The binder covered a stretch of the bacterial ribosomal silencing factor RsfS that runs from a largely hydrophobic helical patch, across a β-sheet face, to loops bearing acidic side chains. It was a 65-residue minibinder with two helices. All structures and binding changes described here were computed from modelled interfaces, and none was measured.

Target sequence: MEKIVFLGNAKFLSDQVKIQKIIKKLMDKKAKDIVIIDLRNFNHITDFFIICTCESSNHRKAVIESLEEEMKNLNISILFSDFNPLSQWNVLDLDDVIVHVFEEEARRFYDIEGLWSDAPQIKISENL

Starting binder: NEEERLREVERLLKSREEVDEKLESRLRRIISELPDGNPEDVQAFIEYMEFMRRRFQRRIEKALQ

This is the structural model for those sequences.
């Protein structure tokens, strides 16, 4: 079981509860290689990306549906969701957090993490 | 005040330009792999670029309120 890695205490935002619930759900659904990219100092379009890997289209569907259900139960707006069973990459826009759900080959291919290599990145299976 | 709103819009426009450059560079790499790749990978990345531009547009509109 991978250890949960939390954001440093001096850098916590009002988003930390939302992020923690997303990470817990991803781990409960067995998504792997969970990474948080901290975009707050870049002042772009969002505060955080959360990126993870699933093993199949069915696994991605299950993860996305579970996240959507939990966000609805928490009254958190979903601005965009793009599930396509033929794709290996889905995006869930939760406004201040954007979740990317990949299969492994697509994750390596699109390399979103490399595009944002300037930003702090936190791997969830590591201690702070 | 209107001056602060305009400064925020300028920051967003500069950020959009920087993000667009990153995404375009990646798109060119993806296109260069097409002889052996899947055209749907190019389309998926273009759709992601459109998603990112729509998010910038929403932020700009909000800053102008």
């Amino acid at each position: 079981m991978e250890k949960i890695v939390f954001l440093g205490n001096a850098k916590f935002l009002s988003d930390q509860v939302k992020i923690q619930k997303i990470i817990k759900k991803l781990m409960d659904k067995k998504a792997k290689d969970i990474v948080i990219i901290d975009l707050r100092n870049f002042n772009h379009i969002t505060d955080f990306f959360i990126i993870c890997t699933c093993e199949s289209s069915n696994h991605r569907k299950a993860v996305i549906e579970s996240l959507e259900e939990e966000m609805k139960n928490l009254n958190i707006s979903i601005l965009f969701s793009d599930f396509n069973p033929l794709s290996q990459w889905n995006v869930l826009d939760l406004d201040d957090v954007i979740v990317h759900v990949f299969e492994e080959e697509a994750r390596r291919f699109y390399d979103i993490e490399g595009l944002w290599s300037d930003a702090p990145q936190i791997k969830i299976s590591e201690n702070l | 005040n209107e001056e602060e709103r305009l400064r925020e819009v300028e920051r967003l426009l500069k950020s959009r330009e920087e993000v667009d450059e990153k995404l375009e560079s990646r798109l060119r790499r993806i296109i260069s792999e097409l002889p052996d790749g899947n055209p749907e990978d190019v389309q998926a990345f273009i759709e992601y670029m459109e998603f990112m531009r729509r998010r910038f547009q929403r932020r700009i509109e909000k800053a102008l309120q």

At the start, binder helix 1 (through position 33) lay mainly along target F109 to W116. Helix 2 (from about position 41) ran from target Y110 over the sheet residues W89, V91 and D93 to the loop residues I45 and D95. Each variant was built on, and compared with, the parent, meaning the top-ranked design up to that point. Swaps always refer to the binder, and residues numbered above 65 always belong to the target.

## Variant 1

R26H/E33R/F51R was predicted to bind worse than the parent. In helix 1, H26 lacked the arginine's salt bridge to target D111, although R33 gained a hold on F109. In helix 2, F51 had covered target F80, V91, D93 and I98, whereas R51 reached only F80. A charged side chain probably suited this mostly nonpolar patch poorly, but the swaps were not tested separately.

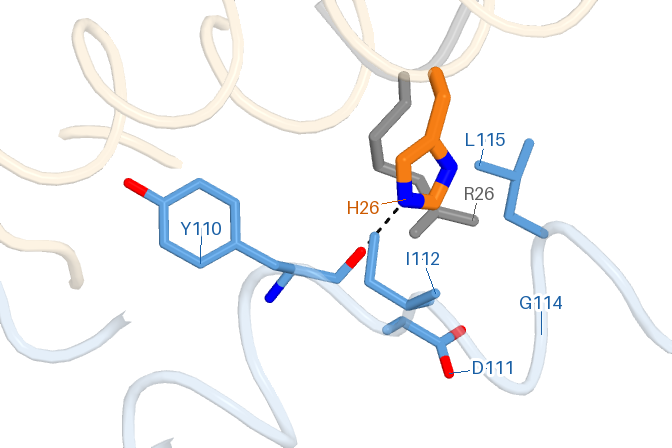
R26H near target Y110, D111 and L115, with the old side chain gray, the new one orange and target residues blue. In every panel, a dashed line is a polar contact in that particular model; the description keeps to bonds found in a majority of the models.

## Variant 2

I30W/F56I/R59V ranked far lower. W30 touched the same target rings as the isoleucine, F109 and Y110, but the nearby salt bridge from binder R26 to D111 disappeared, perhaps because of the added bulk. Late in helix 2, I56 still met target I45, while V59 was too short to keep the arginine's packing and backbone hydrogen bond there.

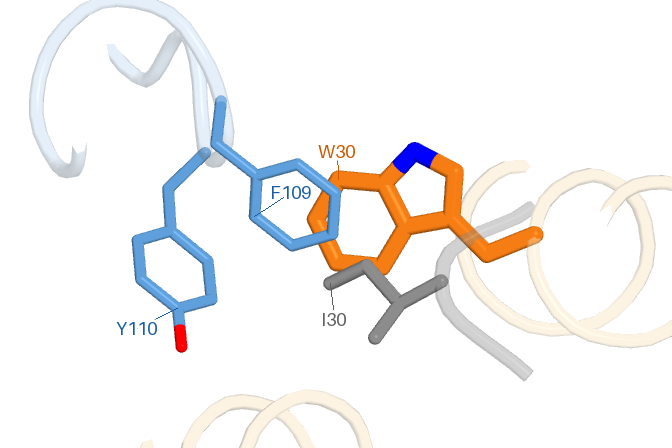
I30W beside target F109 and Y110.

## Variant 3

E8A/E33D/R55S was expected to reduce affinity sharply. Binder positions 8 and 33 had made little or no contact. R55, however, had formed salt bridges with target D93 and D95, hydrogen-bonded to the backbone of I45 and D95, and lain against I45 and I98. Serine only grazed this site and the binder shifted, making the loss of the long, positive side chain the likeliest cause.

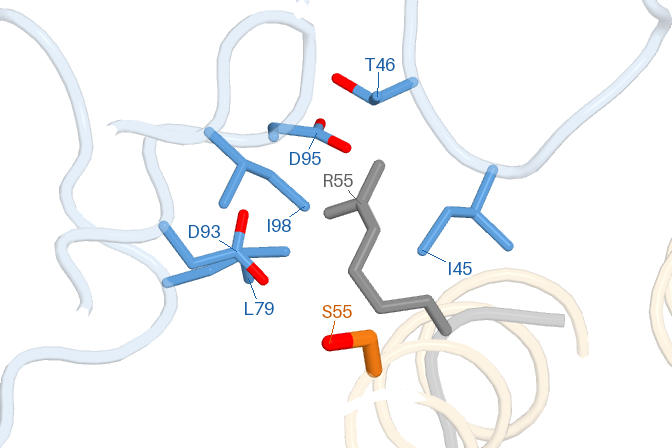
R55S among target I45, D93, D95 and I98.

## Variant 4

R26Y/R29Q was predicted to be very harmful. Y26 still hydrogen-bonded to the target backbone and rested on L115, but it lost contact with D111. Q29 gave up the arginine's hydrogen bond to the F109 backbone and found no lasting partner. Removing both positive charges near the acidic D111 may have been the problem.

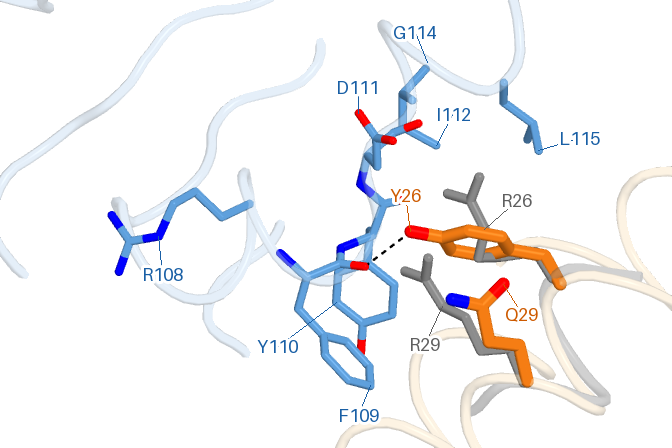
R26Y and R29Q near target F109, Y110, D111 and L115.

## Variant 5

I30L/D41S ranked higher and became the parent. L30 sat against target F109 and Y110, as isoleucine had. Early in helix 2, S41 kept the contact with F109 and the backbone hydrogen bond to Y110, but lost the aspartate's side-chain bond. The contacts did not explain the gain. Leucine's preference for helices, or the removal of a charge beside aromatic rings, could have contributed.

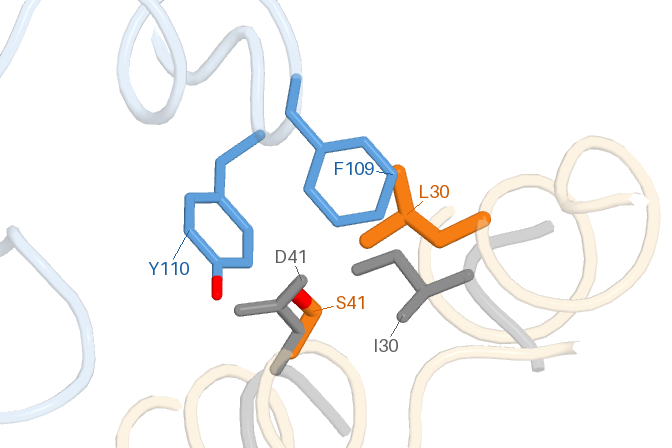
D41S and I30L beside target F109 and Y110.

## Variant 6

L30F/M52Q was predicted to bind much worse. The binder could not be placed reliably, so its new contacts were unknown. L30 had fitted against target F109 and Y110, while M52 had only brushed target I45 and F49. As with tryptophan earlier, a ring may have been too bulky at position 30, though the polar Q52 could also have mattered.

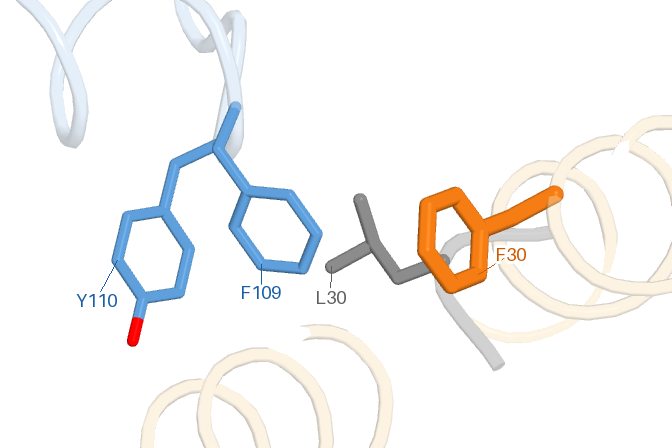
L30F with target F109 and Y110.

## Variant 7

E18D/V19Q was expected to reduce affinity. Binder position 18, in helix 1, had no persistent target contact before or after. V19 had leaned on target H44, whereas Q19 hydrogen-bonded to it and touched W116. These added contacts did not account for the decline, which might reflect the cost of burying an amide or aspartate's poor fit in a helix.

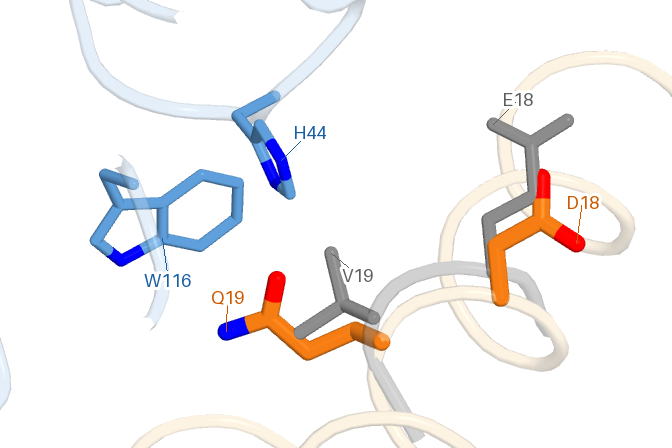
V19Q and E18D near target H44 and W116.

## Variant 8

E47D/Y48F was predicted to be harmless, ranking about level with the parent, which was retained. Binder E47 had merely skimmed target N84. On the sheet face, F48 kept the tyrosine's contacts with W89 and H100 but lost those with V91 and I112. The hydroxyl therefore appeared dispensable.

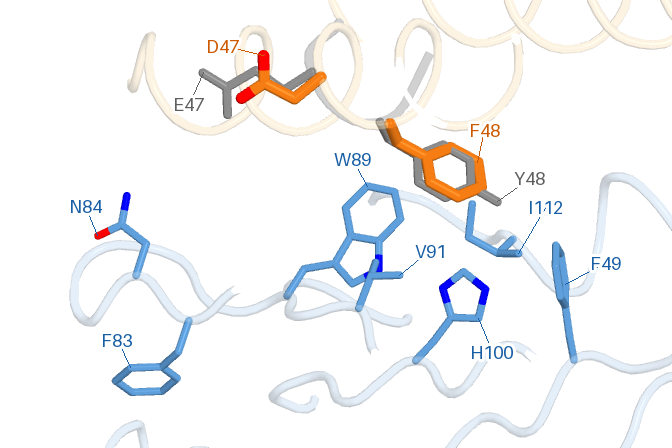
Y48F and E47D near target N84, W89, V91, H100 and I112.

## Variant 9

Y48E/F51M ranked far below the parent. Both aromatic rings that helix 2 had laid across the sheet were gone. E48 touched only target W89 and M51 only V91, while binder R55 no longer lay against D93. Reduced hydrophobic cover was a plausible cause, possibly worsened by a negative charge on a face already bordered by aspartates.

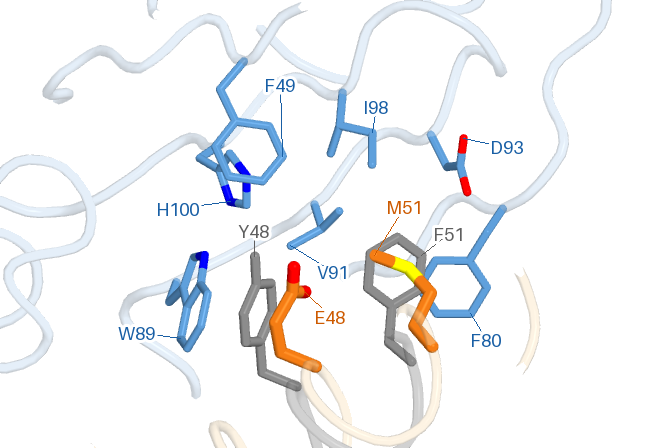
Y48E and F51M over target F80, W89, V91, I98 and H100.

## Variant 10

L30Y/R55W was expected to reduce affinity greatly. No trustworthy binding arrangement emerged, so only the parent's contacts offered clues. Tyrosine again put a ring where leucine had fitted against target F109 and Y110, and tryptophan could not replace the salt bridges from R55 to D93 and D95. Either swap might have been responsible.

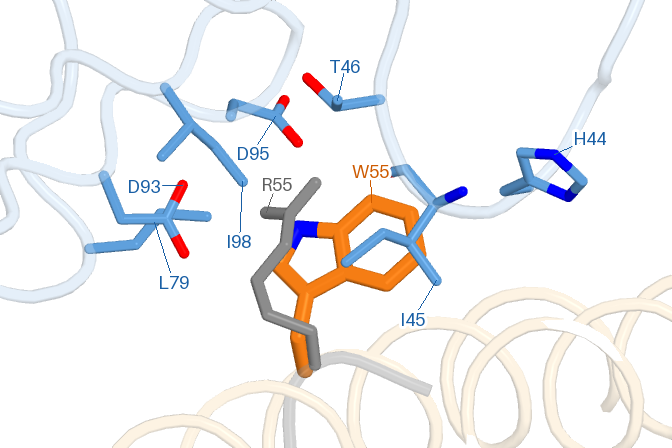
R55W near target I45, D93 and D95, with the variant laid onto the earlier design's pose.

## Variant 11

R55L/F56M was predicted to bind far worse. L55 preserved nonpolar contact with target I45 and I98 but none of the arginine's polar bonds, and M56 kept target I45 while losing H44. The binder moved, and its R26 lost the hydrogen bonds to the Y110 and D111 backbone. Hydrophobic contact alone seemed insufficient at position 55.

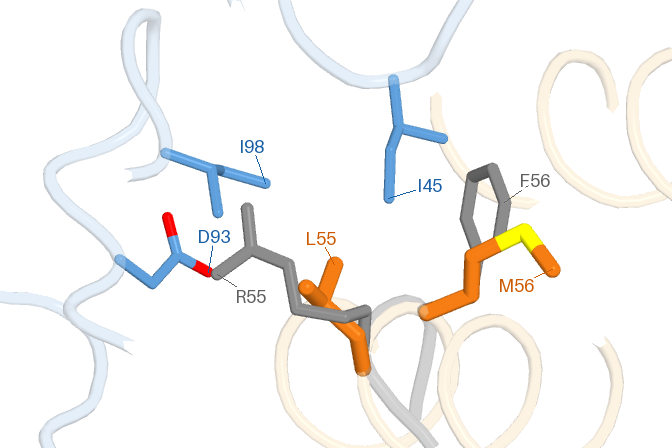
R55L and F56M near target I45, D93 and I98, with the old binder laid onto the new pose.

## Variant 12

A44M/Y48K ranked about the same as the parent and was not kept. In helix 2, M44 settled against target S87, W89 and Y110, which alanine had scarcely reached. K48 lost H100 and I112 but still lay along W89 and V91, adding a salt bridge to D82 and a hydrogen bond to the W89 backbone. Lysine's long chain and charge apparently stood in for the ring, possibly with help from M44.

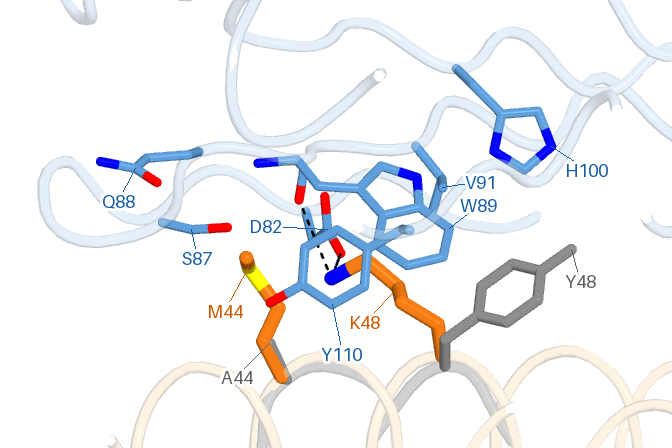
Y48K and A44M near target D82, S87, W89, V91 and Y110.

## Variant 13

A44P/F56Y/K62S was predicted to be helpful and became the next parent. P44 made firmer contact with target Y110 than alanine had, from a site near the start of helix 2, where proline is often tolerated. Y56 stayed on target I45 but lost H44, and position 62 remained off the interface. Elsewhere, binder R29 gained a salt bridge to D111, while R55 lost I98. No single swap could be credited.

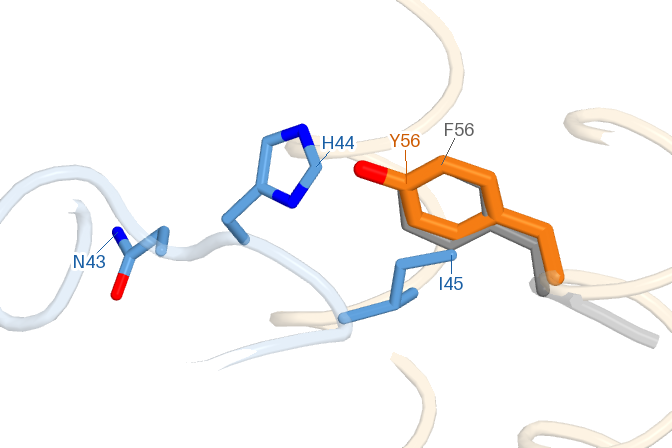
F56Y near target N43, H44 and I45.

## Variant 14

R11E/R26W was expected to leave affinity essentially unchanged, and the parent stood. In helix 1, E11 lost the arginine's contact with target N43. W26 kept the hydrogen bond to the Y110 backbone and spread over D111, G114 and L115, while binder K22 and L23 also gained contact with L115. The salt bridges to D111 from positions 26 and 29 both vanished, so broader packing seemingly could offset them, as it had not in the histidine and tyrosine variants.

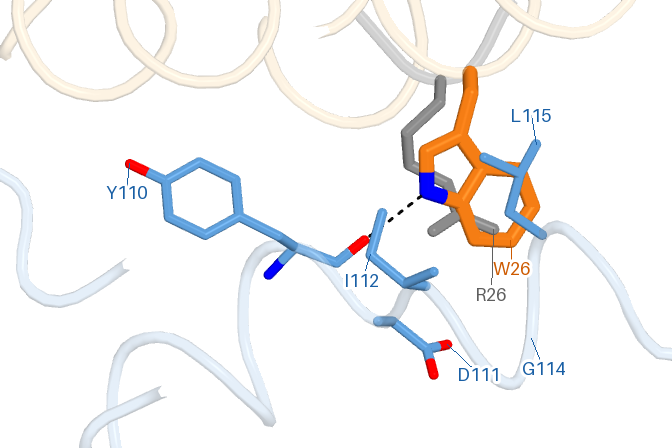
R26W against target Y110, D111, G114 and L115.

## Variant 15

F51D/Y56W ranked lower. W56 rested on target I45 as the tyrosine had. D51 retained only F80, leaving V91, D93 and I98 and bringing a negative charge toward D93. Lost cover of the sheet probably outweighed the new hydrogen bonds from binder E18 to target N43 and from binder R55 to target T46.

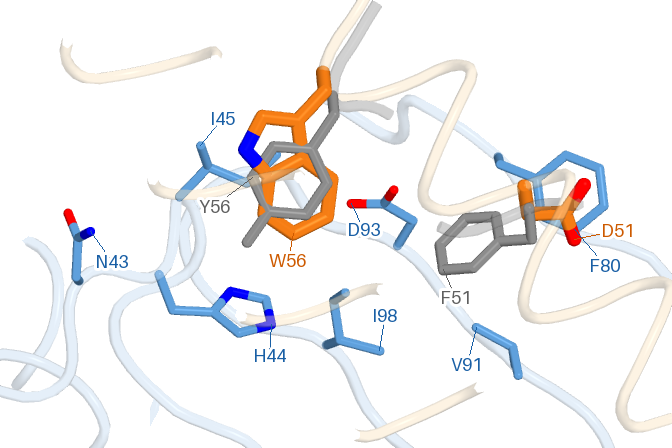
F51D and Y56W near target I45, F80, V91, D93 and I98.

## Variant 16

L12F/R55E was predicted to be strongly harmful. In helix 1, F12 made fuller contact with target I45 than leucine had. E55 also touched I45, but it lost the salt bridges to D93 and D95 and placed a like charge next to D93. The charge reversal was the more likely cause, consistent with the earlier variants lacking a positive charge there.

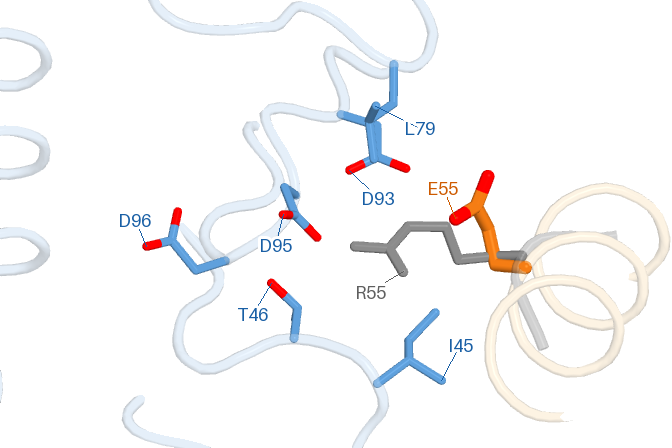
R55E near target I45, D93 and D95.

## Variant 17

R11I/E33L/Y48A was predicted to bind much worse. Binder position 11 exchanged target N43 for H44, and position 33 remained marginal. A48 touched only W89, giving up V91 and H100, and binder R29 and P35 lost their links to D111 and F109. Alanine offered neither a ring nor lysine's reach and charge, which probably left the sheet underfilled.

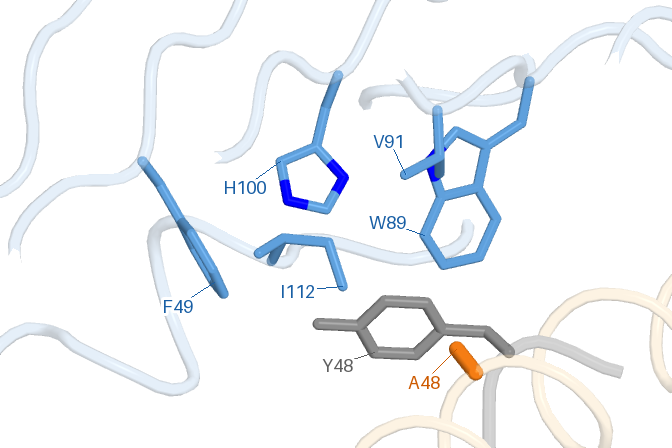
Y48A over target W89, V91 and H100.

## Variant 18

F51Y/R55K was expected to enhance affinity and was kept. Y51 preserved the ring's contacts with target F80, V91, D93 and I98 and added a hydrogen bond to D93. K55 lost the salt bridge to D95 but kept the one to D93 and the bond to the D95 backbone, and gained contact with target T46 and I98. Binder Y56 now hydrogen-bonded to the target I45 backbone in place of R59. Retaining the ring and the charge while refining their fit plausibly explained the gain, though neither swap was isolated.

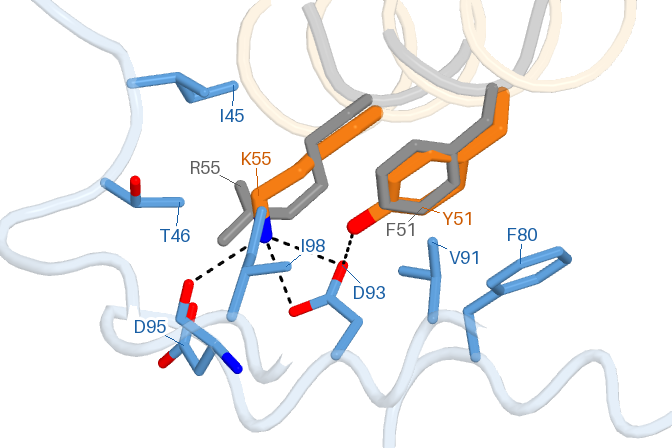
R55K and F51Y among target I45, T46, F80, D93, D95 and I98.

## The final design

Variant 18 was the best design overall, carrying I30L/D41S/A44P/F51Y/R55K/F56Y/K62S. It ranked far higher than the start, and its interface was predicted with confidence.

Final binder: NEEERLREVERLLKSREEVDEKLESRLRRLISELPDGNPESVQPFIEYMEYMRRKYQRRIESALQ

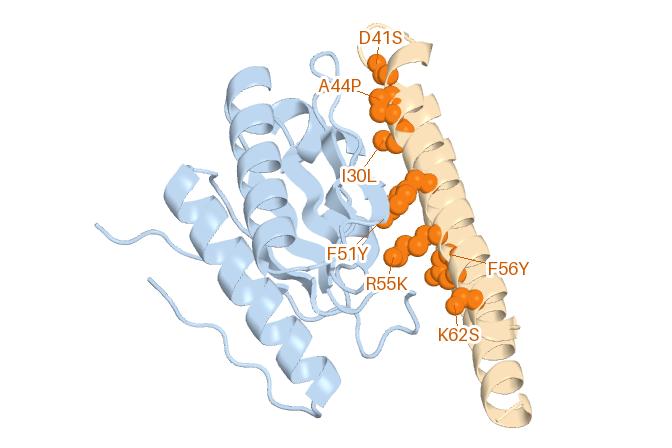
The whole final complex, with the target pale blue, the binder pale orange and side chains that differ from the start as orange spheres.

Because swaps came in groups, the preferences of RsfS were inferred from patterns across variants. The predictions most clearly favored a long, positive side chain at binder position 55, facing target D93 and D95. Every variant with a neutral or acidic residue there ranked far lower. On the sheet, they favored tyrosine or phenylalanine at 51 and an aromatic ring at 48, where lysine was also tolerated alongside M44. Acidic residues at either site, alanine at 48, and arginine or methionine at 51 were disfavored.

Against target F109 and Y110, the predictions favored leucine or isoleucine at binder position 30 and disfavored aromatic bulk, with the compact S41 and P44 nearby. Arginines at 26 and 29 suited target D111, although tryptophan was tolerated at 26. Around target I45, the favored design placed tyrosine at 56 and kept arginine at 59, within salt-bridging reach of D95.